# Fitting a nanobody to PqqD

How does a binder grip a surface where greasy side chains lie among acids and exposed backbone? It must cover the greasy parts while replacing the hydrogen bonds that polar groups had made with water. That was the problem posed by this site on PqqD, coenzyme PQQ synthesis protein D from Cyanobacteriota.

The target sequence: MSLTTTISTNTTVVATPEQVSSDLAGESVILNLKTGMYFGLNEVGASIWNLLQQPRSVKDICDQILDQYEVESDQCEQDVLRLLNELVESDLIEIKDVATA

The starting nanobody: QVQLQESGGGLVQAGGSLRLSCAASGRTSSFKAMGWFRQAPGKEREFVAAVSESGALTYYADSVKGRFTISRDNAKNTVFLQMNSLKPEDTAVYYCAGTNILPWSNSPSSFDYWGKGTQVTVSS

Modelled complex:
């Protein structure tokens, strides 16, 4: 079933348990255990992926990336959201229900 | 616009070697990953090898591991495939591919840019 996945700054995401990953030279490689497909992420993507080993809000991810890298706040948010949507499409992360508390 | 151009294909005897090159041109500075796929007649396009943006991560299909080597020259925006110990089952059209999308994967669907392909034929 194709679901419309809307990720916003309040959305909480986490890496699915059905994968294994490792870091090599600041990049990440991820194996999806359900599909047998593997995926690569560059340095910034690997930093985001490492945060997702625990549940994180999109806002928290953006705040931490802004602390590590010299990027504009709006561009950071757009790039983070784009990557997270791609990770959902790849069955690598799960969306938790939005919590406003 | 970005264009990919393969070269180096041809006819070779089993056990021989070929080196494929693929030059990327256009305004993009660097792909997030580049790679090679191949398609034999009547078969689906299959993954051969890929190399990450930094060049540090390389991936190979099991069928070519130990025989093929992928490398990348970002200064010339070029990717290479050194093919050694070639077998008749390596006969295919080889396609250069690139992507700016993350995450990238060993699936053809993760690659946005494709060359027109170069024929490799391995005779017994």

Nothing was measured in a lab: every structure and every outcome here was computed. Numbering runs sequentially along each chain, not by an antibody scheme.

The nanobody began with its CDR2 loop near the target's Leu24, Glu27 and Val29, and CDR3 along the stretch from Tyr38 to Asn42. Each candidate was built on the best design so far, which we'll call the parent. Swapped residues are always the nanobody's, and the partners they touch are the target's.

## S52N and S105I

Ser52 in CDR2 hydrogen-bonded to Glu27, and Ser105 in CDR3 rested on Phe39. With both swaps, predicted association was strongly disfavored relative to the parent. No reliable complex emerged, so contacts could not explain the loss.

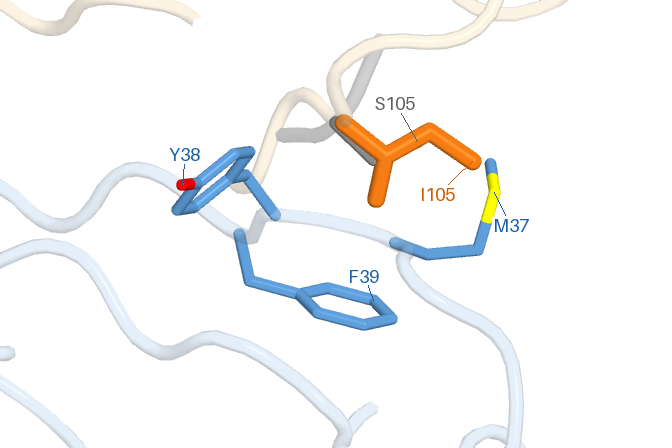
S105I near Met37, Tyr38 and Phe39, with the old side chain gray, the new one orange and target residues blue. Only one of the repeated predictions is pictured each time, with dashes for its possible hydrogen bonds; only those that persist from model to model count as bonds in the text.

## K32W, S52N and P103W

Lys32 in CDR1 only grazed Asn42, Ser52 bonded to Glu27, and Pro103 in CDR3 lay against Phe39, Leu41, Glu86 and Leu87. The computed call on binding was favorable, and this candidate became the parent.

The nanobody shifted. Trp32 covered Glu27 and Gly40 through Asn42, while Trp103 spanned Phe39 and the helix bearing Arg82, Leu83 and Glu86. The nanobody's Leu102 gained a backbone bond with Asn42, although Asn52 and Ser54 no longer bonded to Glu27. The broad rings probably repaid those losses by burying more surface. S52N was evidently tolerable here, casting suspicion on S105I in the first candidate.

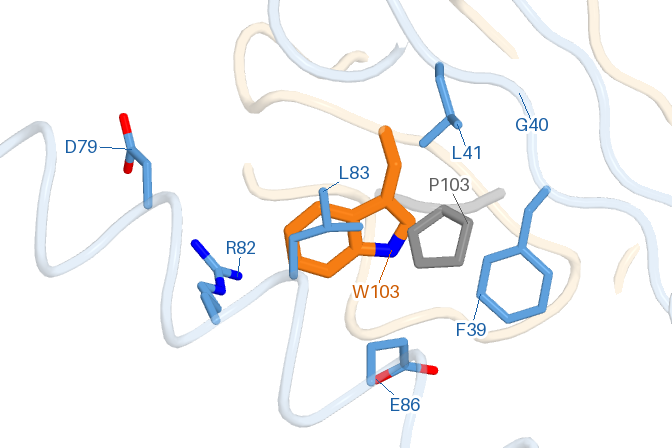
P103W among the target's Phe39, Arg82, Leu83 and Glu86.

## I101G and S105N

In CDR3, Ile101 leaned on Arg82 and Ser105 on Phe39. Together the swaps helped predicted binding, and both were carried forward. Gly101 made a backbone hydrogen bond to Asn42, and Asn105 stayed against Phe39. Glycine's flexibility may have let the loop approach more closely, though neither swap was tried alone.

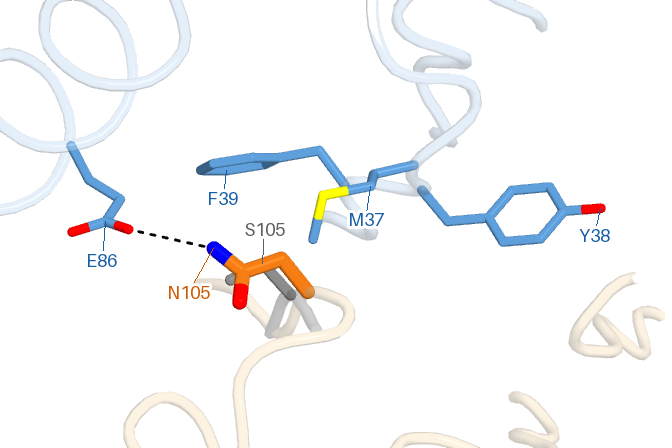
S105N beside the target's Tyr38, Phe39 and Glu86.

## W32Y, W103L and N106F

Trp32 touched Glu27, Leu41 and Asn42, and Trp103 bridged Phe39 and the helix. Asn106 in CDR3 met Met37 and bonded to the backbone of Tyr38. Modelled association was heavily disfavored, and the parent stayed. The binder could not be placed with confidence. Shrinking both tryptophans while removing a hydrogen-bonding amide plausibly took away too much.

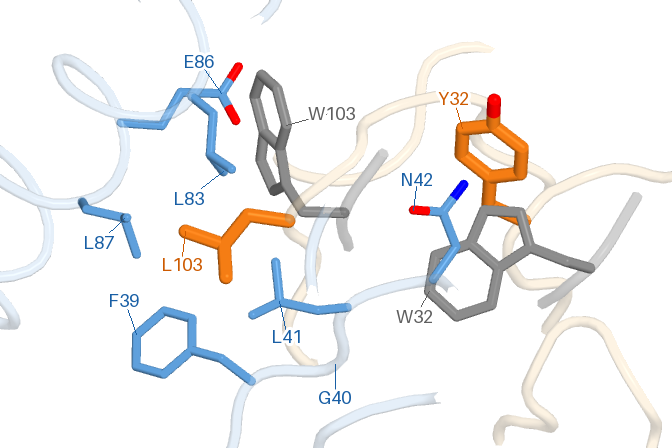
W103L and W32Y near the target's Phe39, Leu41, Asn42 and Leu83.

## L57S and Y59L

In CDR2, Leu57 covered Leu24, while Tyr59 touched Val29 and Tyr38. The predicted call was very unfavorable, and the pair was dropped. Ser57 only brushed Leu24 and Val29, and Leu59 kept just Tyr38. A small hydroxyl side chain was probably a poor cover for that hydrophobic patch.

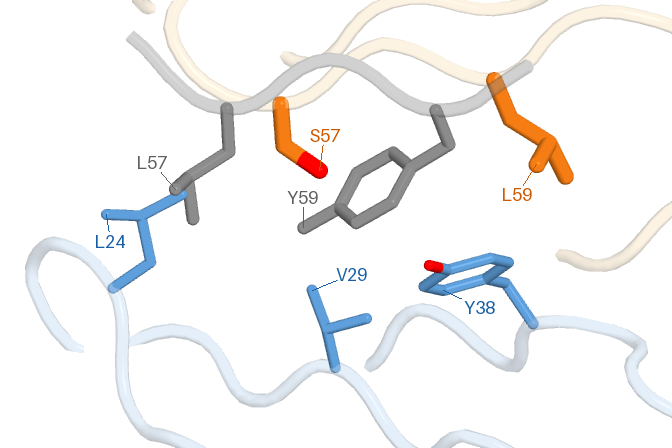
Y59L and L57S by the target's Leu24, Val29 and Tyr38.

## L102R and W103D

Leu102, besides its backbone bond with Asn42, reached Val44, Asp79 and Leu83. Trp103 lay across Phe39 and the helix. The swaps badly hurt predicted binding and were discarded, with no trustworthy complex to inspect. Charges might seem to suit nearby Asp79 and Arg82, but burying them against Leu83 and Phe39 would likely be costly.

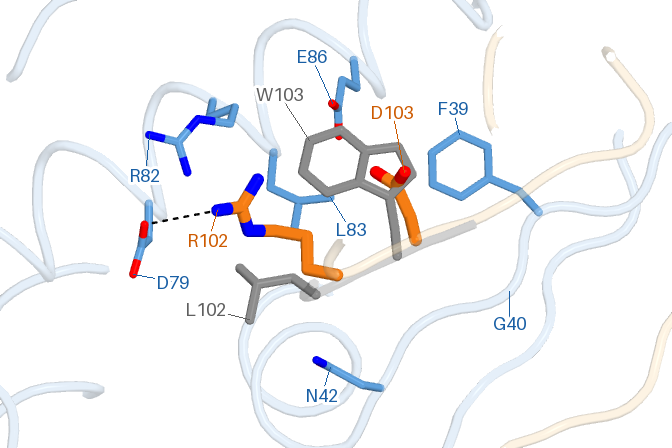
L102R and W103D near the target's Phe39, Asp79, Arg82 and Leu83.

## Y59G and L102M

Tyr59 lay on Val29 and Tyr38, and Leu102 sat among Val44, Asp79 and Leu83. Predicted association was strongly favored, making this candidate the parent.

Met102 kept the Asn42 backbone bond and settled against Gly45, Asp79 and Leu83. Gly59 hardly reached Tyr38, yet the rest of CDR2 gained: Asn52 bonded to the backbone of Ser28, Glu53's backbone bonded to Glu27, and Ser54 met Leu24. Removing the ring may have let CDR2 seat better while flexible methionine fitted between the helices. The credit belonged to the pair.

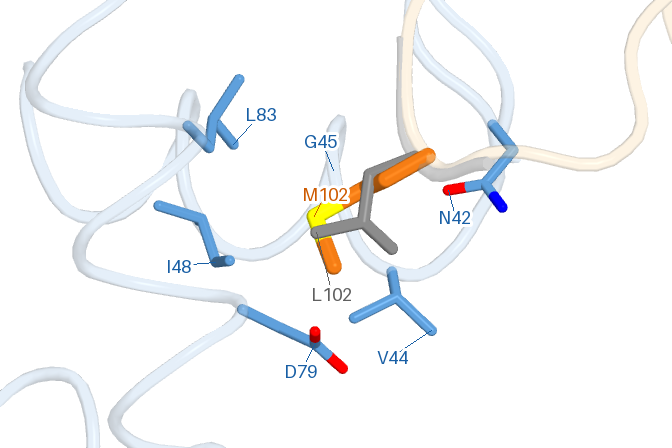
L102M among the target's Asn42, Gly45, Asp79 and Leu83.

## W32I, N105M and N106V

Trp32 covered Leu41 and Asn42. Asn105 touched Phe39 and by now bonded to Glu86, while Asn106 bonded to Tyr38's backbone. The computed call was sharply unfavorable, so the parent remained. No dependable arrangement was found, perhaps because neither methionine nor valine could replace an amide's hydrogen bonds.

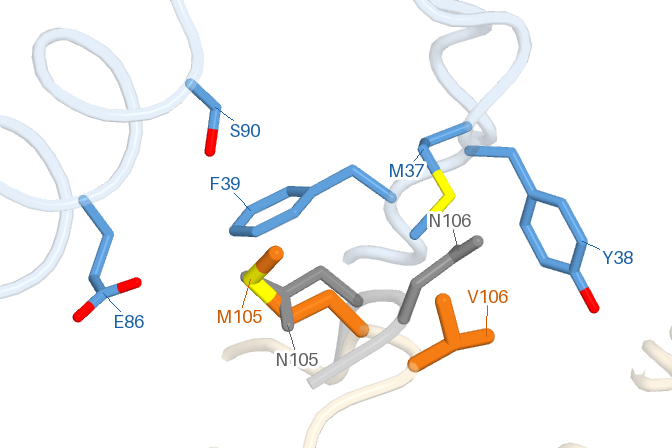
N105M and N106V near the target's Tyr38, Phe39 and Glu86.

## S54Y and W103Y

Ser54 in CDR2 touched Leu24, and Trp103 met Phe39, Arg82, Leu83 and Glu86. The swaps neither helped nor hurt predicted binding, and the parent was kept. Tyr54 moved onto Ala25 and Glu27. Tyr103 held the same partners except Arg82, while the nanobody's Asn105 lost its bond to Glu86. Another aromatic ring apparently did much of tryptophan's job.

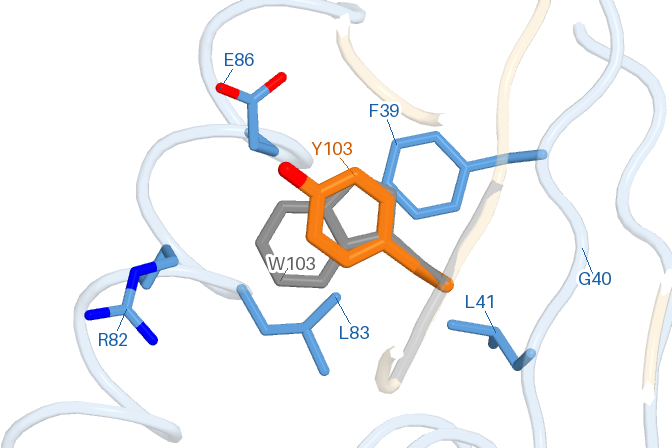
W103Y beside the target's Phe39, Arg82, Leu83 and Glu86.

## L57N and G59D

Leu57 now nestled among Ser22, Leu24, Glu27, Ser28 and Val29, and Gly59 skimmed Tyr38. Modelled association was strongly disfavored, and both swaps were rejected. Asn57 retained only Val29, Asp59 pressed on Tyr38, and CDR2's recently gained bonds disappeared. Lost hydrophobic cover, crowding at position 59, or both could have unseated the loop.

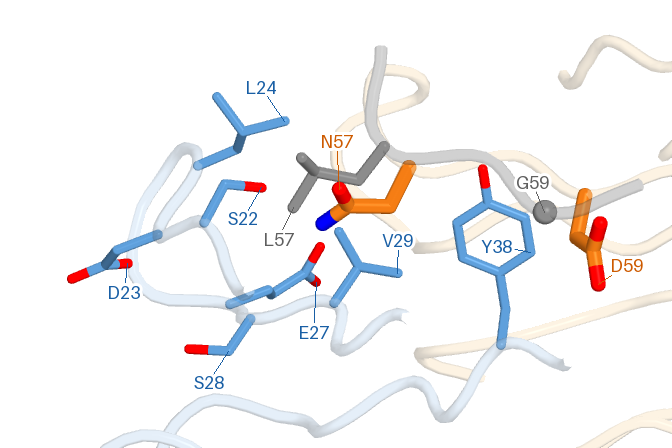
L57N and G59D near the target's Leu24, Val29 and Tyr38.

## L57V and T58R

Leu57 filled that same patch, while neighboring Thr58 lightly touched Val29 and Tyr38. The predicted call was very unfavorable, leaving the parent in place. Val57 kept only Leu24 and Val29, Arg58 merely grazed Tyr38, and the nanobody's Asn52 let go of Ser28. Valine was hydrophobic but perhaps too short.

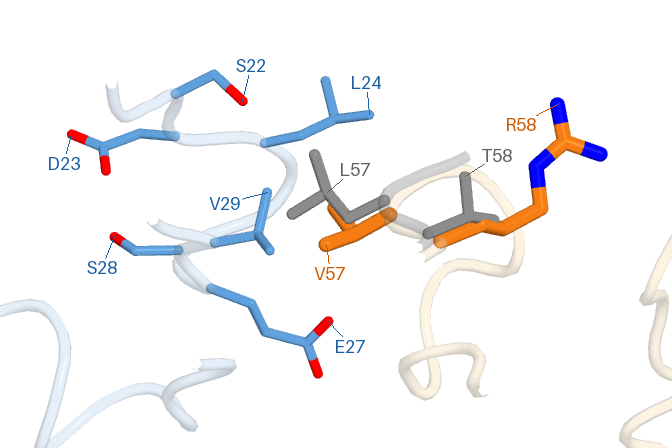
L57V and T58R by the target's Ser22, Leu24 and Val29.

## N52Y, E53L and W104Q

Asn52 bonded to Ser28's backbone. Glu53 bonded to Glu27 through its own backbone, despite their like charges. Trp104 in CDR3 lay on Tyr38 and Gly40, pairing backbones with the latter. These swaps severely hurt predicted binding and were dropped. Without a credible complex, the cause stayed open, but any relief of charge repulsion was apparently outweighed.

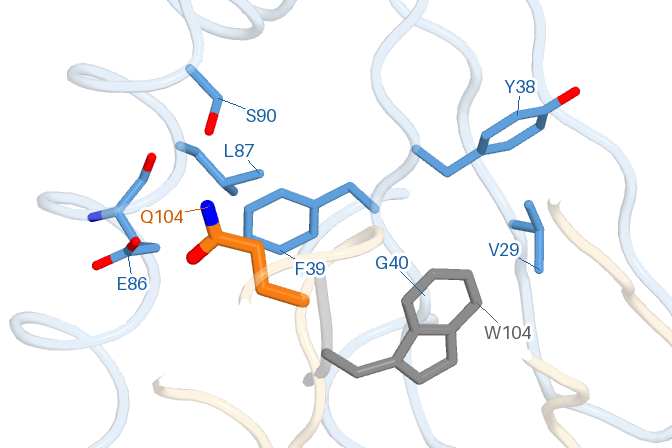
W104Q, laid onto the parent's pose, near the target's Tyr38, Phe39 and Gly40.

## S54L and W103T

Ser54 touched Leu24, and Trp103 stretched from Phe39 to the helix. Predicted association was disfavored, and the parent stayed. Leu54 met Leu24 and Ala25. Thr103 touched Phe39 and Leu41 and bonded to Glu86, but gave up Arg82 and Leu83, while the nanobody's Asn105 lost Glu86. The new bond probably could not replace the ring's coverage.

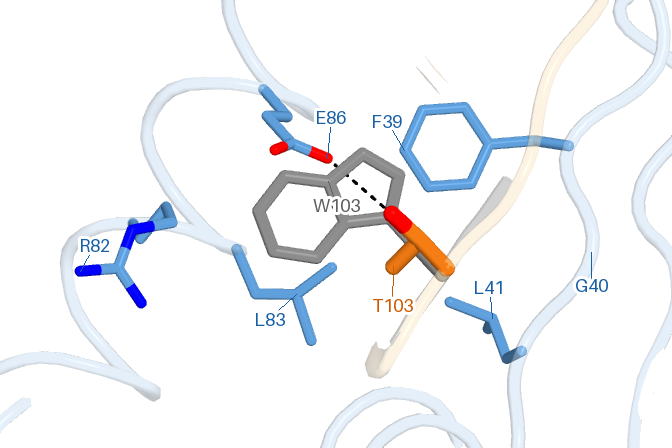
W103T among the target's Phe39, Leu41, Leu83 and Glu86.

## S54T and T58S

Ser54 rested on Leu24, and Thr58 brushed Val29 and Tyr38. The computed call was neutral, so nothing was carried forward. Both new residues kept their predecessors' contacts. Bonds from the nanobody's framework Lys65 to Tyr38 and from Asn105 to Glu86 vanished, suggesting that neither was essential.

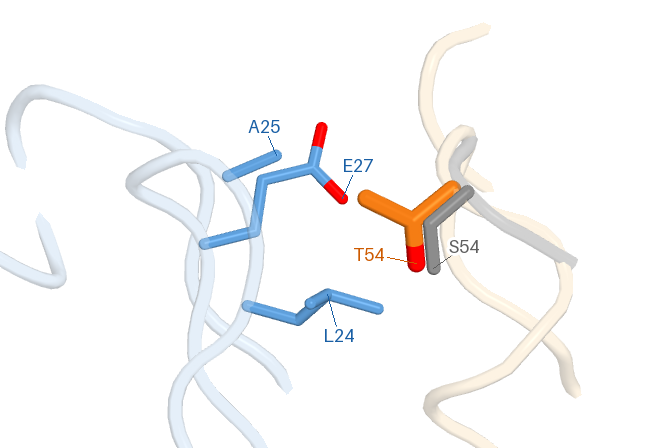
S54T beside the target's Leu24, Ala25 and Glu27.

## G59K, M102F and W104F

Gly59 skimmed Tyr38, Met102 sat against Gly45, Asp79 and Leu83, and Trp104 covered Tyr38 and Gly40. The swaps greatly hurt predicted binding and were set aside. Both phenylalanines preserved their backbone bonds, but Phe102 traded Gly45 and Leu83 for Val44 and Ile48. Lys59 leaned on Tyr38, and CDR2's hydrogen bonds rearranged. Bulk at 59 or rigidity at 102 may have disturbed the fit.

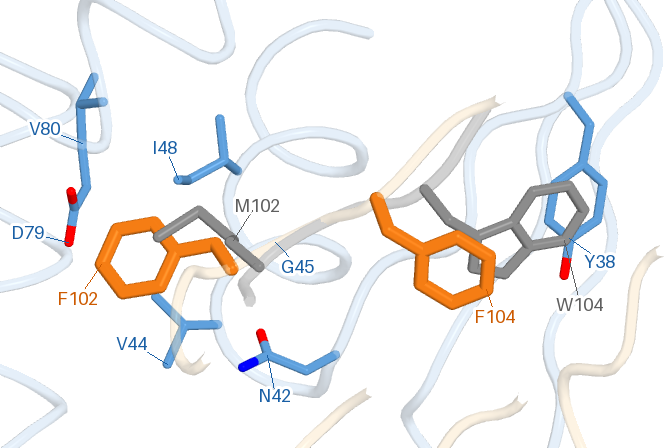
M102F and W104F near the target's Tyr38, Asn42, Val44 and Ile48.

## W32S, A56S and G59L

Trp32 covered Leu41 and Asn42, Ala56 in CDR2 grazed Leu24, and Gly59 skimmed Tyr38. Modelled association was strongly disfavored, and the parent was retained. Ser32 and Ser56 made only glancing contacts, while Leu59 rested on Tyr38. Again the nanobody's Asn52 and Glu53 lost their bonds. The missing ring and the refilled position 59 were both plausible causes.

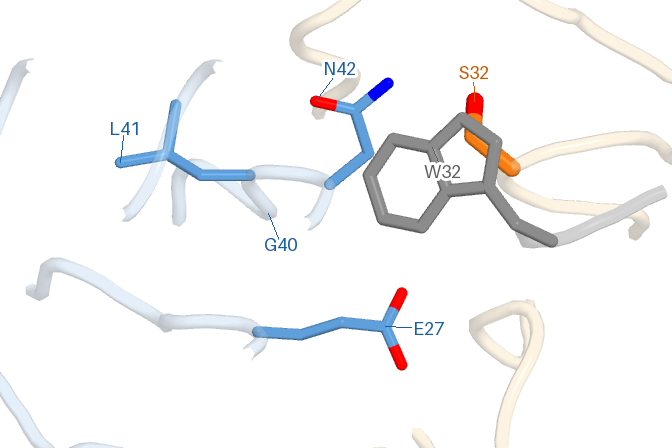
W32S by the target's Glu27, Leu41 and Asn42.

## T58W, W103V and N106W

Thr58 brushed Val29 and Tyr38, Trp103 spanned Phe39 and the helix, and Asn106 touched Met37 and bonded to Tyr38's backbone. The predicted call was very unfavorable, and the swaps were dropped. Trp58 found no stable partner, Val103 lost Arg82 while gaining Leu41, and Trp106 lay on Tyr38 without the bond. Bulk seemingly helped little where it displaced a polar contact or had nothing to cover.

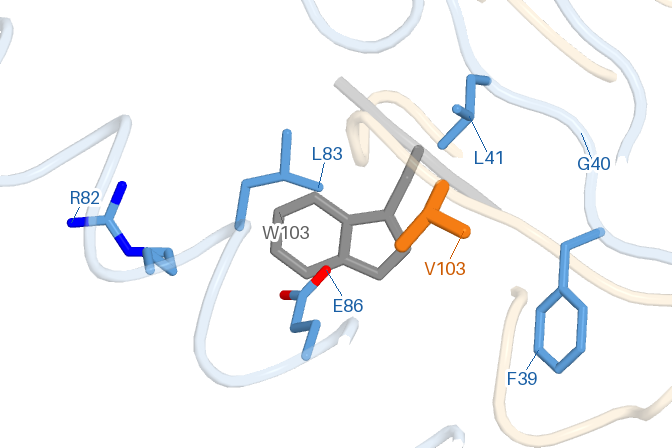
W103V among the target's Phe39, Leu41, Leu83 and Glu86.

## W32I, N105T and N106Y

Trp32 lay on Leu41 and Asn42, while Asn105 and Asn106 bonded to Glu86 and Tyr38's backbone, respectively. The swaps badly hurt predicted binding, and the parent stood. Ile32 kept only Asn42. Tyr106 touched Met37 and Tyr38, and Thr105 took over the bond to Tyr38's backbone, but CDR2's bonds to Ser28 and Glu27 were lost. Changes in the other loops may have shifted CDR2's seating.

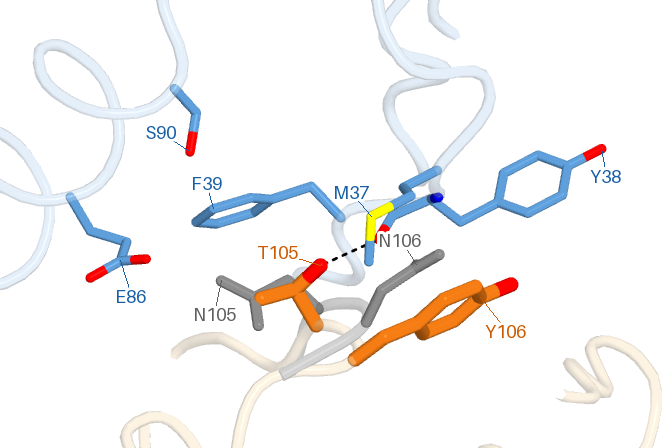
N105T and N106Y near the target's Met37, Tyr38, Phe39 and Glu86.

## What this target asked of a binder

The best design was the seventh candidate, carrying K32W, S52N, Y59G, I101G, L102M, P103W and S105N. Its interface was modelled confidently, and its predicted binding far surpassed the start's.

Its sequence: QVQLQESGGGLVQAGGSLRLSCAASGRTSSFWAMGWFRQAPGKEREFVAAVNESGALTGYADSVKGRFTISRDNAKNTVFLQMNSLKPEDTAVYYCAGTNGMWWNNSPSSFDYWGKGTQVTVSS

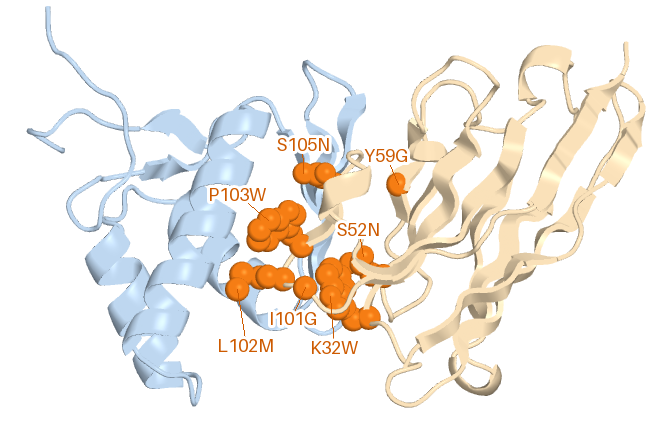
The whole final complex, with the target pale blue, the binder pale orange and side chains differing from the start as orange spheres.

Because swaps came in groups, the lessons for single positions remained inferences. The predictions favored a CDR3 whose backbone bonded to the target's Gly40 and Asn42, with glycine at 101, flexible hydrophobic methionine at 102, and tryptophan or tyrosine at 103 to bridge Phe39 and the helix. They favored keeping the nanobody's Trp104 over Tyr38 and Gly40, followed by small polar asparagines at 105 and 106.

In the other loops, they favored Trp32 over the target's Leu41 and Asn42, Leu57 on the Leu24 and Val29 patch, Asn52 toward Ser28's backbone, and glycine at 59. Position 54 appeared tolerant. The changes to avoid, by these predictions, were charges at 102 and 103, smaller side chains at 32 and 57, nonaromatic ones at 103, added bulk at 58 or 59, and hydrophobic replacements for the asparagines at 105 and 106.